# Residue replacements in a minibinder against a PRD domain-containing protein

The target is a PRD domain-containing protein from Bacillota.

Target sequence: MTLVDHISYALTRYEKNITIQNRLLWELKKFYPKEFEIGKYAVEYINNKLNVKLPEEEAGNIAFHVVNAQTDEAEMQNTMLTIRMLKDIFNIIQYNFGITIDKDSLNYSRFLTHLQFFVQRLLDDRMIESKENFIFEQMIKEYPKEVKCARLIGDYVKKVLNKEISNEELLYLTIHIVRIVQK

Starting binder sequence: SPKRRMIETLSVAHAVSKGMIKMDPGMKPKIRRRIERDIRKYEREARKLMKEEGLEYLTDFYLN

In silico complex, binder last:
Amino acid sequence: MTLVDHISYALTRYEKNITIQNRLLWELKKFYPKEFEIGKYAVEYINNKLNVKLPEEEAGNIAFHVVNAQTDEAEMQNTMLTIRMLKDIFNIIQYNFGITIDKDSLNYSRFLTHLQFFVQRLLDDRMIESKENFIFEQMIKEYPKEVKCARLIGDYVKKVLNKEISNEELLYLTIHIVRIVQK
Amino acid sequence: SPKRRMIETLSVAHAVSKGMIKMDPGMKPKIRRRIERDIRKYEREARKLMKEEGLEYLTDFYLN
């Protein structure tokens, strides 16, 4: 579905006074804030240019399109799976450390960006290649709780995607978990 | 008018597509090239429809 199609449908809904709910709107704002900003810009531009009043739900629909357009596979199913995986991974971390991560913090924003890239690599079958890595063995000794959390995420990934994550991806996760839990 | 609405829709899609490239400097080259093709397509289609409707005097308004 093209951007022209999304805009045309949004205008048709507006003309017919059709009210929609986007069940993923809140999660889109949370997990794809940059893409949601593009969606908001688009709706503001449409409203000013065409003198209409498209609701925020249409910004969410355009944000969905932007997320899909930034992948080689423009599938809504992959976007929904990514959002679900991000939610579950954050829950694993927060439960494992007994914390609530401040979603307005810079540390959250940086970690979210890294998790988005991690999930995208998994879905695109582009995992960082596994090599035996003495650095990862040292991380086990220094940060055993964070390594344990990364392995729990690995178990989750195996359950959802039937994929074994590499030691290099475990190291990547461990480094970022260390940063988000120590501040 | 259906053609005028299509011109307006293409104008918006054109502007938003340019914004997507500008707002994401780290965009994958394949994705950027796809969006750039879409921008050129929207411009061509909008110009064609504007010529058919006698609206070429509004080119700057719709495409700039």

All structures and binding outcomes here are computed predictions, with no affinity measurements behind them.

## Trial 1: E8→P

E8→P in the starting binder is expected to hurt binding severely. E8, in helix 1, rests against target L50, whereas the variant cannot be placed reliably on the target. Proline lacks a backbone amide hydrogen and probably disrupts the helix.

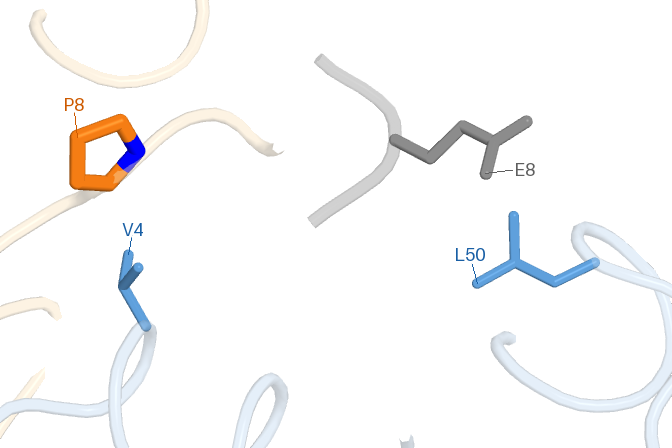
E8→P overlaid on the earlier pose, with the old side chain gray, the new one orange, and target V4 and L50 blue. Here and below, any dashes link polar atoms that lie close in one sampled model; a bond that most other predictions lack is treated as absent in the text.

## Trial 2: A13→L + I31→L

A13→L + I31→L gives a far poorer predicted binder. Originally A13 meets target L3 and I31, in helix 2, meets target Q70 and T71; afterward no dependable binding arrangement emerges. Leucine may be too large for position 13, but neither replacement is tested alone.

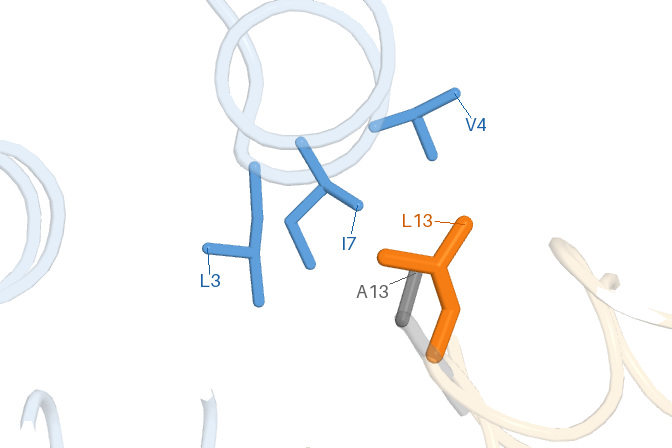
A13→L beside target L3, V4 and I7.

## Trial 3: E8→H + K28→E

The pair E8→H + K28→E is predicted to destabilize the complex. Histidine keeps the contact with target L50, and loop position 28 has no stable partner before or after. The contacts do not explain the loss, though altered charge may contribute.

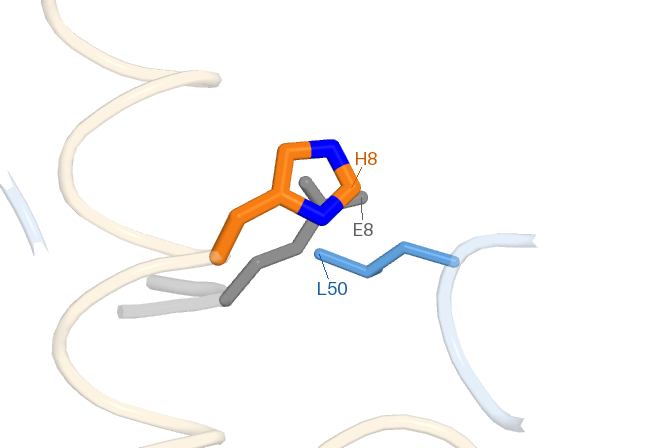
E8→H next to target L50.

## Trial 4: V12→M + M23→R

Together, V12→M + M23→R are expected to hurt. In helix 1, M12 keeps valine's contacts with target I7, Y45 and I46 and adds L50. M23 lies against target I38, while R23 only grazes K34, I38 and Y41. Crowding at position 12 or lost nonpolar contact at 23 could be responsible.

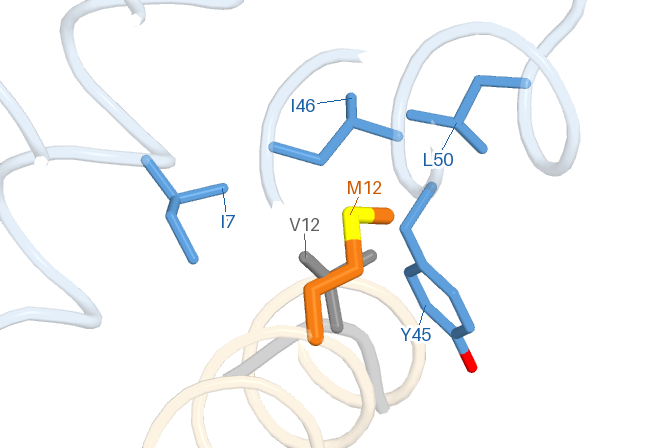
V12→M among target I7, Y45, I46 and L50.

## Trial 5: R5→Q + F61→M

With R5→Q + F61→M, the design is a poorer predicted binder. R5, in helix 1, forms a salt bridge with target E15, touches L11, and hydrogen-bonds to T12 and the S8 backbone; the shorter, neutral glutamine keeps none of this. In helix 3, M61 retains a backbone hydrogen bond to target K49 but loses phenylalanine's packing there.

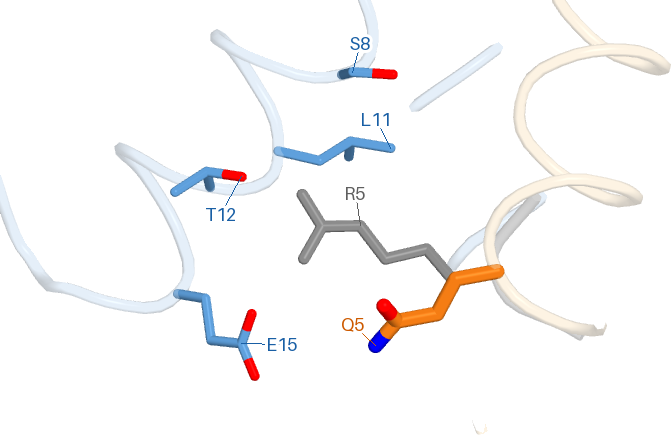
R5→Q with target S8, L11, T12 and E15.

## Trial 6: R5→H

R5→H alone is expected to hurt. Histidine touches target L11 and hydrogen-bonds to S8, but the links to T12 and E15 disappear, and binder A13 leaves target L3. Arginine's reach and positive charge appear to matter here.

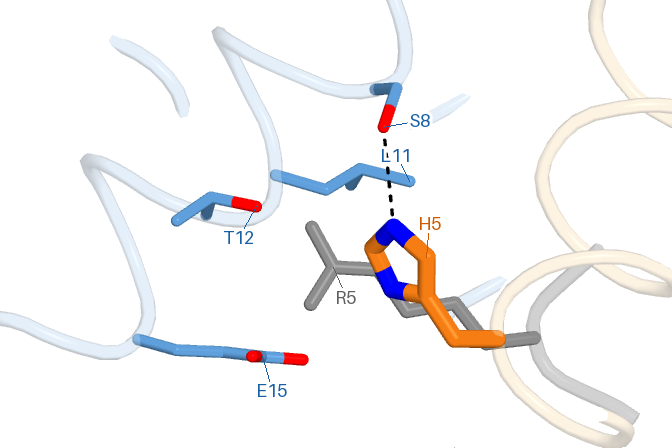
R5→H near target S8, L11, T12 and E15.

## Trial 7: R34→K

R34→K leaves predicted binding about the same and is not kept. R34, in helix 2, hydrogen-bonds to the backbone of target A69 and T71, while lysine finds no lasting contact. Those bonds seem to contribute little.

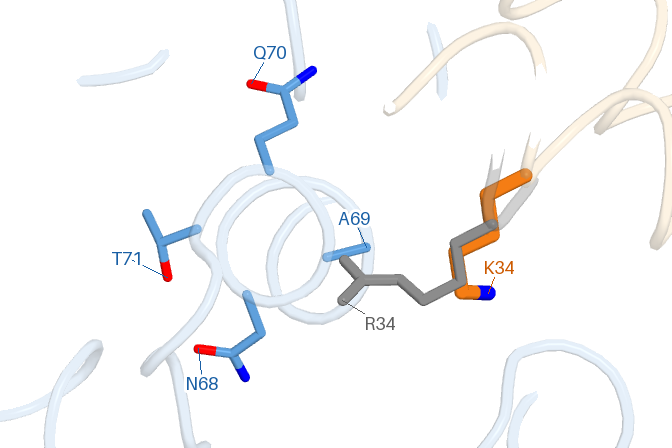
R34→K alongside target N68, A69, Q70 and T71.

## Trial 8: A15→V

A15→V is expected neither to help nor to hurt, so alanine stays. Valine preserves the helix 1 contact with target Y45 and also reaches Y41. A small branched side chain apparently fits beside these rings without adding much.

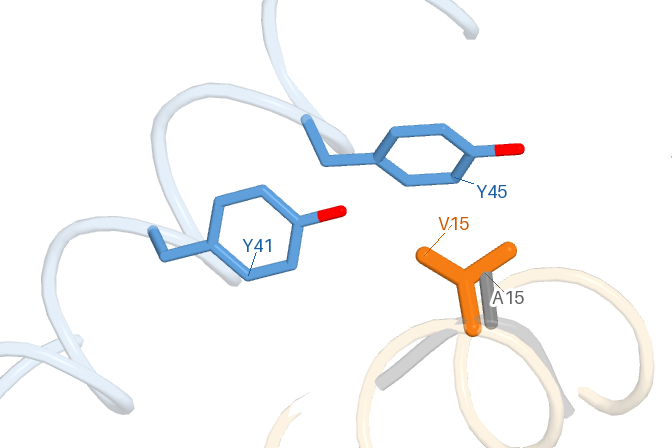
A15→V beside target Y41 and Y45.

## Trial 9: V12→Y + R34→L

V12→Y + R34→L is predicted to destabilize the complex greatly. Tyrosine extends beyond valine's partners to target L11, K49 and L50, while L34 loses arginine's bonds to the target backbone. Binder R5 also loses its hydrogen bonds, and binder E8 leaves target L50. Since lysine at 34 sheds the same bonds harmlessly, crowding by the ring is plausible, although leucine may carry its own cost.

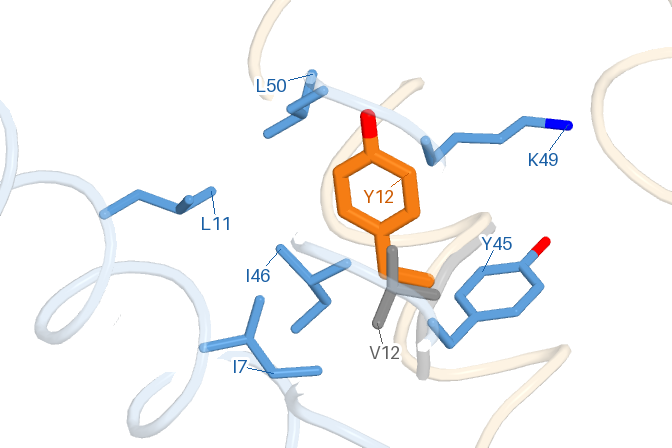
V12→Y amid target I7, L11, Y45, I46, K49 and L50.

## Trial 10: R5→L + K28→I

R5→L + K28→I yields a poorer predicted binder. Leucine retains only the contact with target L11, and position 28 remains unengaged. As with glutamine and histidine, the salt bridge to target E15 is gone, suggesting that nonpolar contact cannot substitute for it.

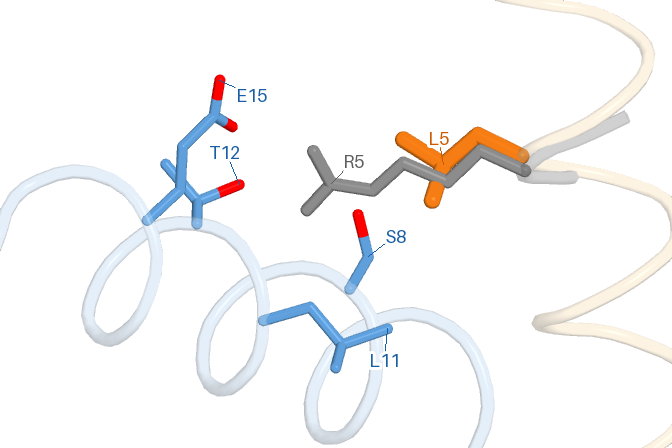
R5→L facing target S8, L11, T12 and E15.

## Trial 11: A15→I + K28→G

Combining A15→I + K28→G is expected to hurt. Isoleucine touches target Y41 and Y45, as valine does, G28 has no regular partner, and binder R5 loses its hydrogen bonds. Extra bulk at 15 or a more flexible loop might explain the result.

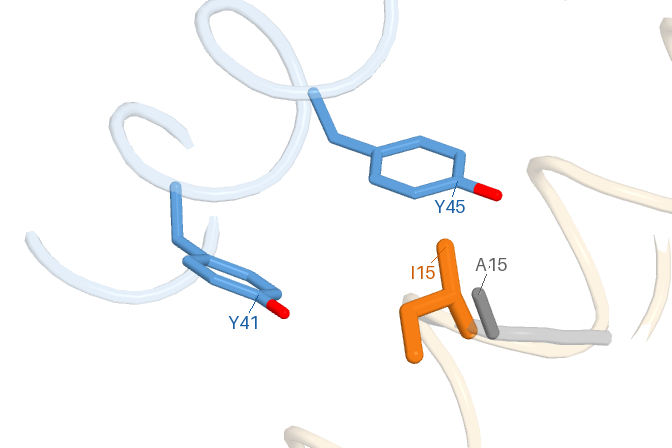
A15→I with target Y41 and Y45.

## Trial 12: F61→E

With F61→E, predicted stability is essentially unchanged, and the starting sequence remains the working design. The backbone hydrogen bond to target K49 survives without the ring's packing. Binder A13 gains target V4, while R5 loses its hydrogen bonds to target S8 and T12, which suggests that those are dispensable.

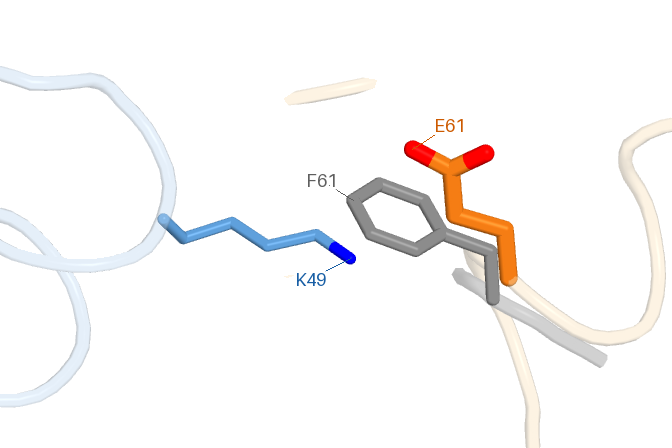
F61→E next to target K49.

## Trial 13: G19→K + F61→Y

G19→K + F61→Y makes a better predicted binder, and both replacements enter the working design. In helix 1, K19 lies against target Y41, where glycine has no steady partner. Y61 keeps phenylalanine's contacts and adds a hydrogen bond to the target K49 backbone, while binder R5 loses its hydrogen bonds. Either new contact could help, as could lysine's greater helix propensity.

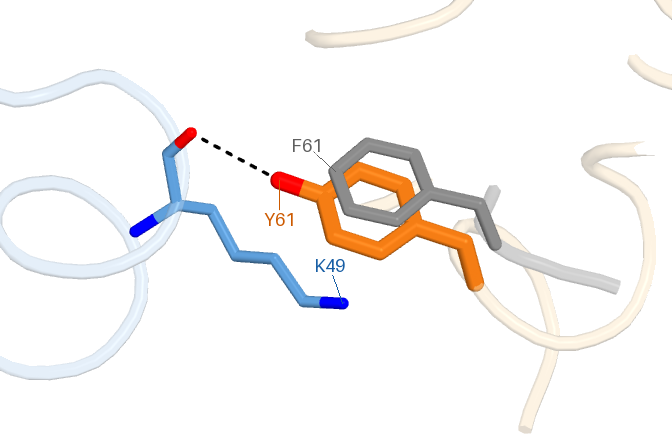
F61→Y beside target K49.

## Trial 14: V12→I

V12→I is predicted to be neutral against the new working design and is not retained. Isoleucine meets the same target residues, I7, Y45 and I46, although binder Y61 loses its added hydrogen bond. This hydrophobic patch seems to tolerate a slightly larger branched residue.

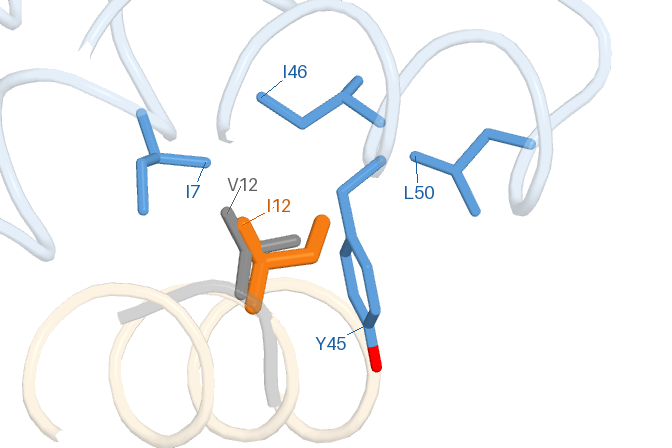
V12→I among target I7, Y45, I46 and L50.

## Trial 15: I31→R + Y61→A

I31→R + Y61→A has little expected effect and is not carried forward. R31 keeps the contact with target Q70 and adds a hydrogen bond to it; A61 retains only its backbone bond to target K49. Binder V16 and M23 gain target Y41 and E37, respectively, while binder M20 loses target V66. Gains and losses may cancel.

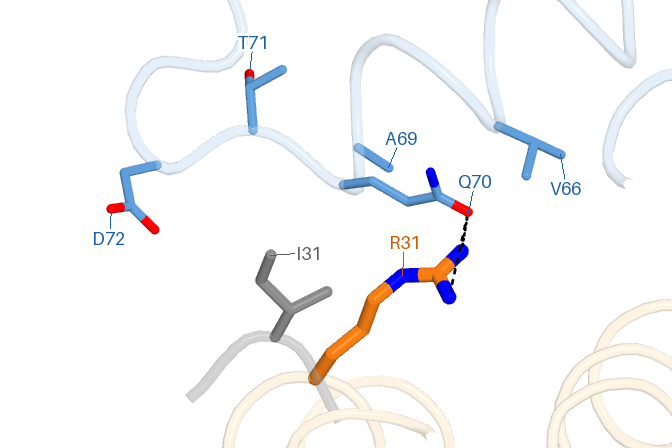
I31→R near target V66, A69, Q70, T71 and D72.

## Trial 16: T9→I

T9→I is predicted to stabilize the complex and joins the working design. Threonine, in helix 1, touches target V4 and I7; isoleucine also reaches S8 and L11. Replacing a hydroxyl with more hydrocarbon probably suits this largely nonpolar surface. The gain comes despite the loss of binder Y61's added hydrogen bond.

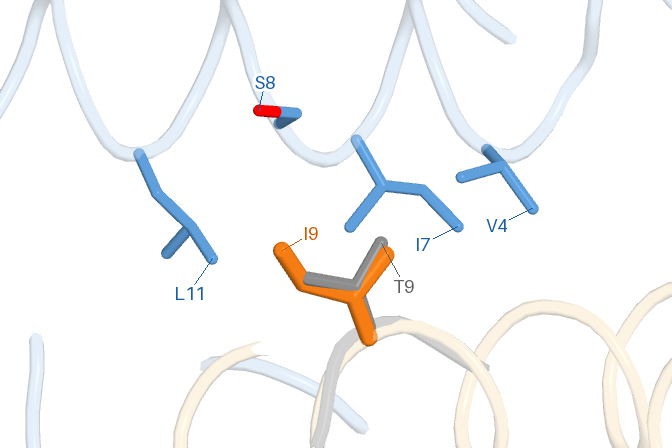
T9→I against target V4, I7, S8 and L11.

## Trial 17: Y42→H

Y42→H gives a comparable predicted binder, and tyrosine stays. Y42, in helix 2, leans on target V4, which the smaller histidine only brushes. Close packing here appears unnecessary.

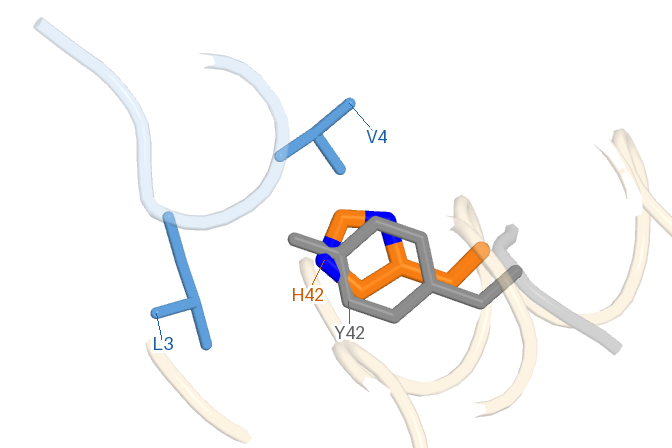
Y42→H beside target L3 and V4.

## The final design: T9→I + G19→K + F61→Y

The best design carries these three replacements and is a far better predicted binder than the start, with a confidently modelled interface.

Final binder sequence: SPKRRMIEILSVAHAVSKKMIKMDPGMKPKIRRRIERDIRKYEREARKLMKEEGLEYLTDYYLN

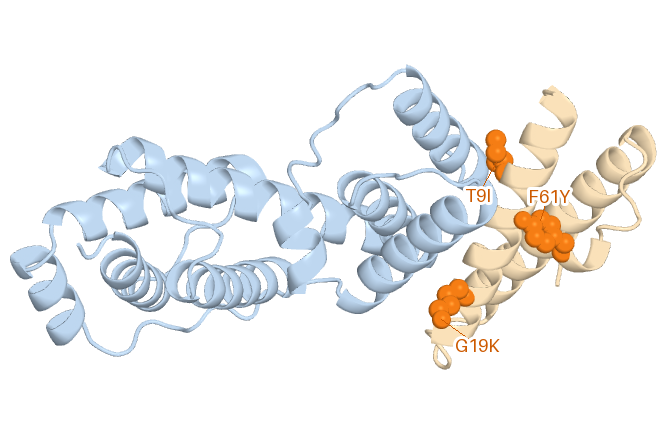
The final complex, with the target pale blue, the binder pale orange, and side chains that differ from the start as orange spheres.

The predictions favor an interface carried mainly by binder helix 1. They prefer isoleucine to threonine at 9, accept valine or isoleucine at 12, and favor arginine at 5, probably for its salt bridge to target E15. Binder A13, V16, M20 and M23 cover nonpolar target L3, I38, A42 and V66, although none is tested alone. Alanine or valine suits position 15. Binder K19 and Y61 are favored as a pair, while positions 34, 42 and 61 tolerate some change.

The predictions argue against proline within helix 1 and against removing R5. Less certainly, because the evidence comes from paired replacements, they disfavor bulky residues at 12 and 13 and arginine at 23. Binder K28 may also be worth keeping: it forms a salt bridge with target E75 in the final model, and every pair that replaces it is expected to hurt.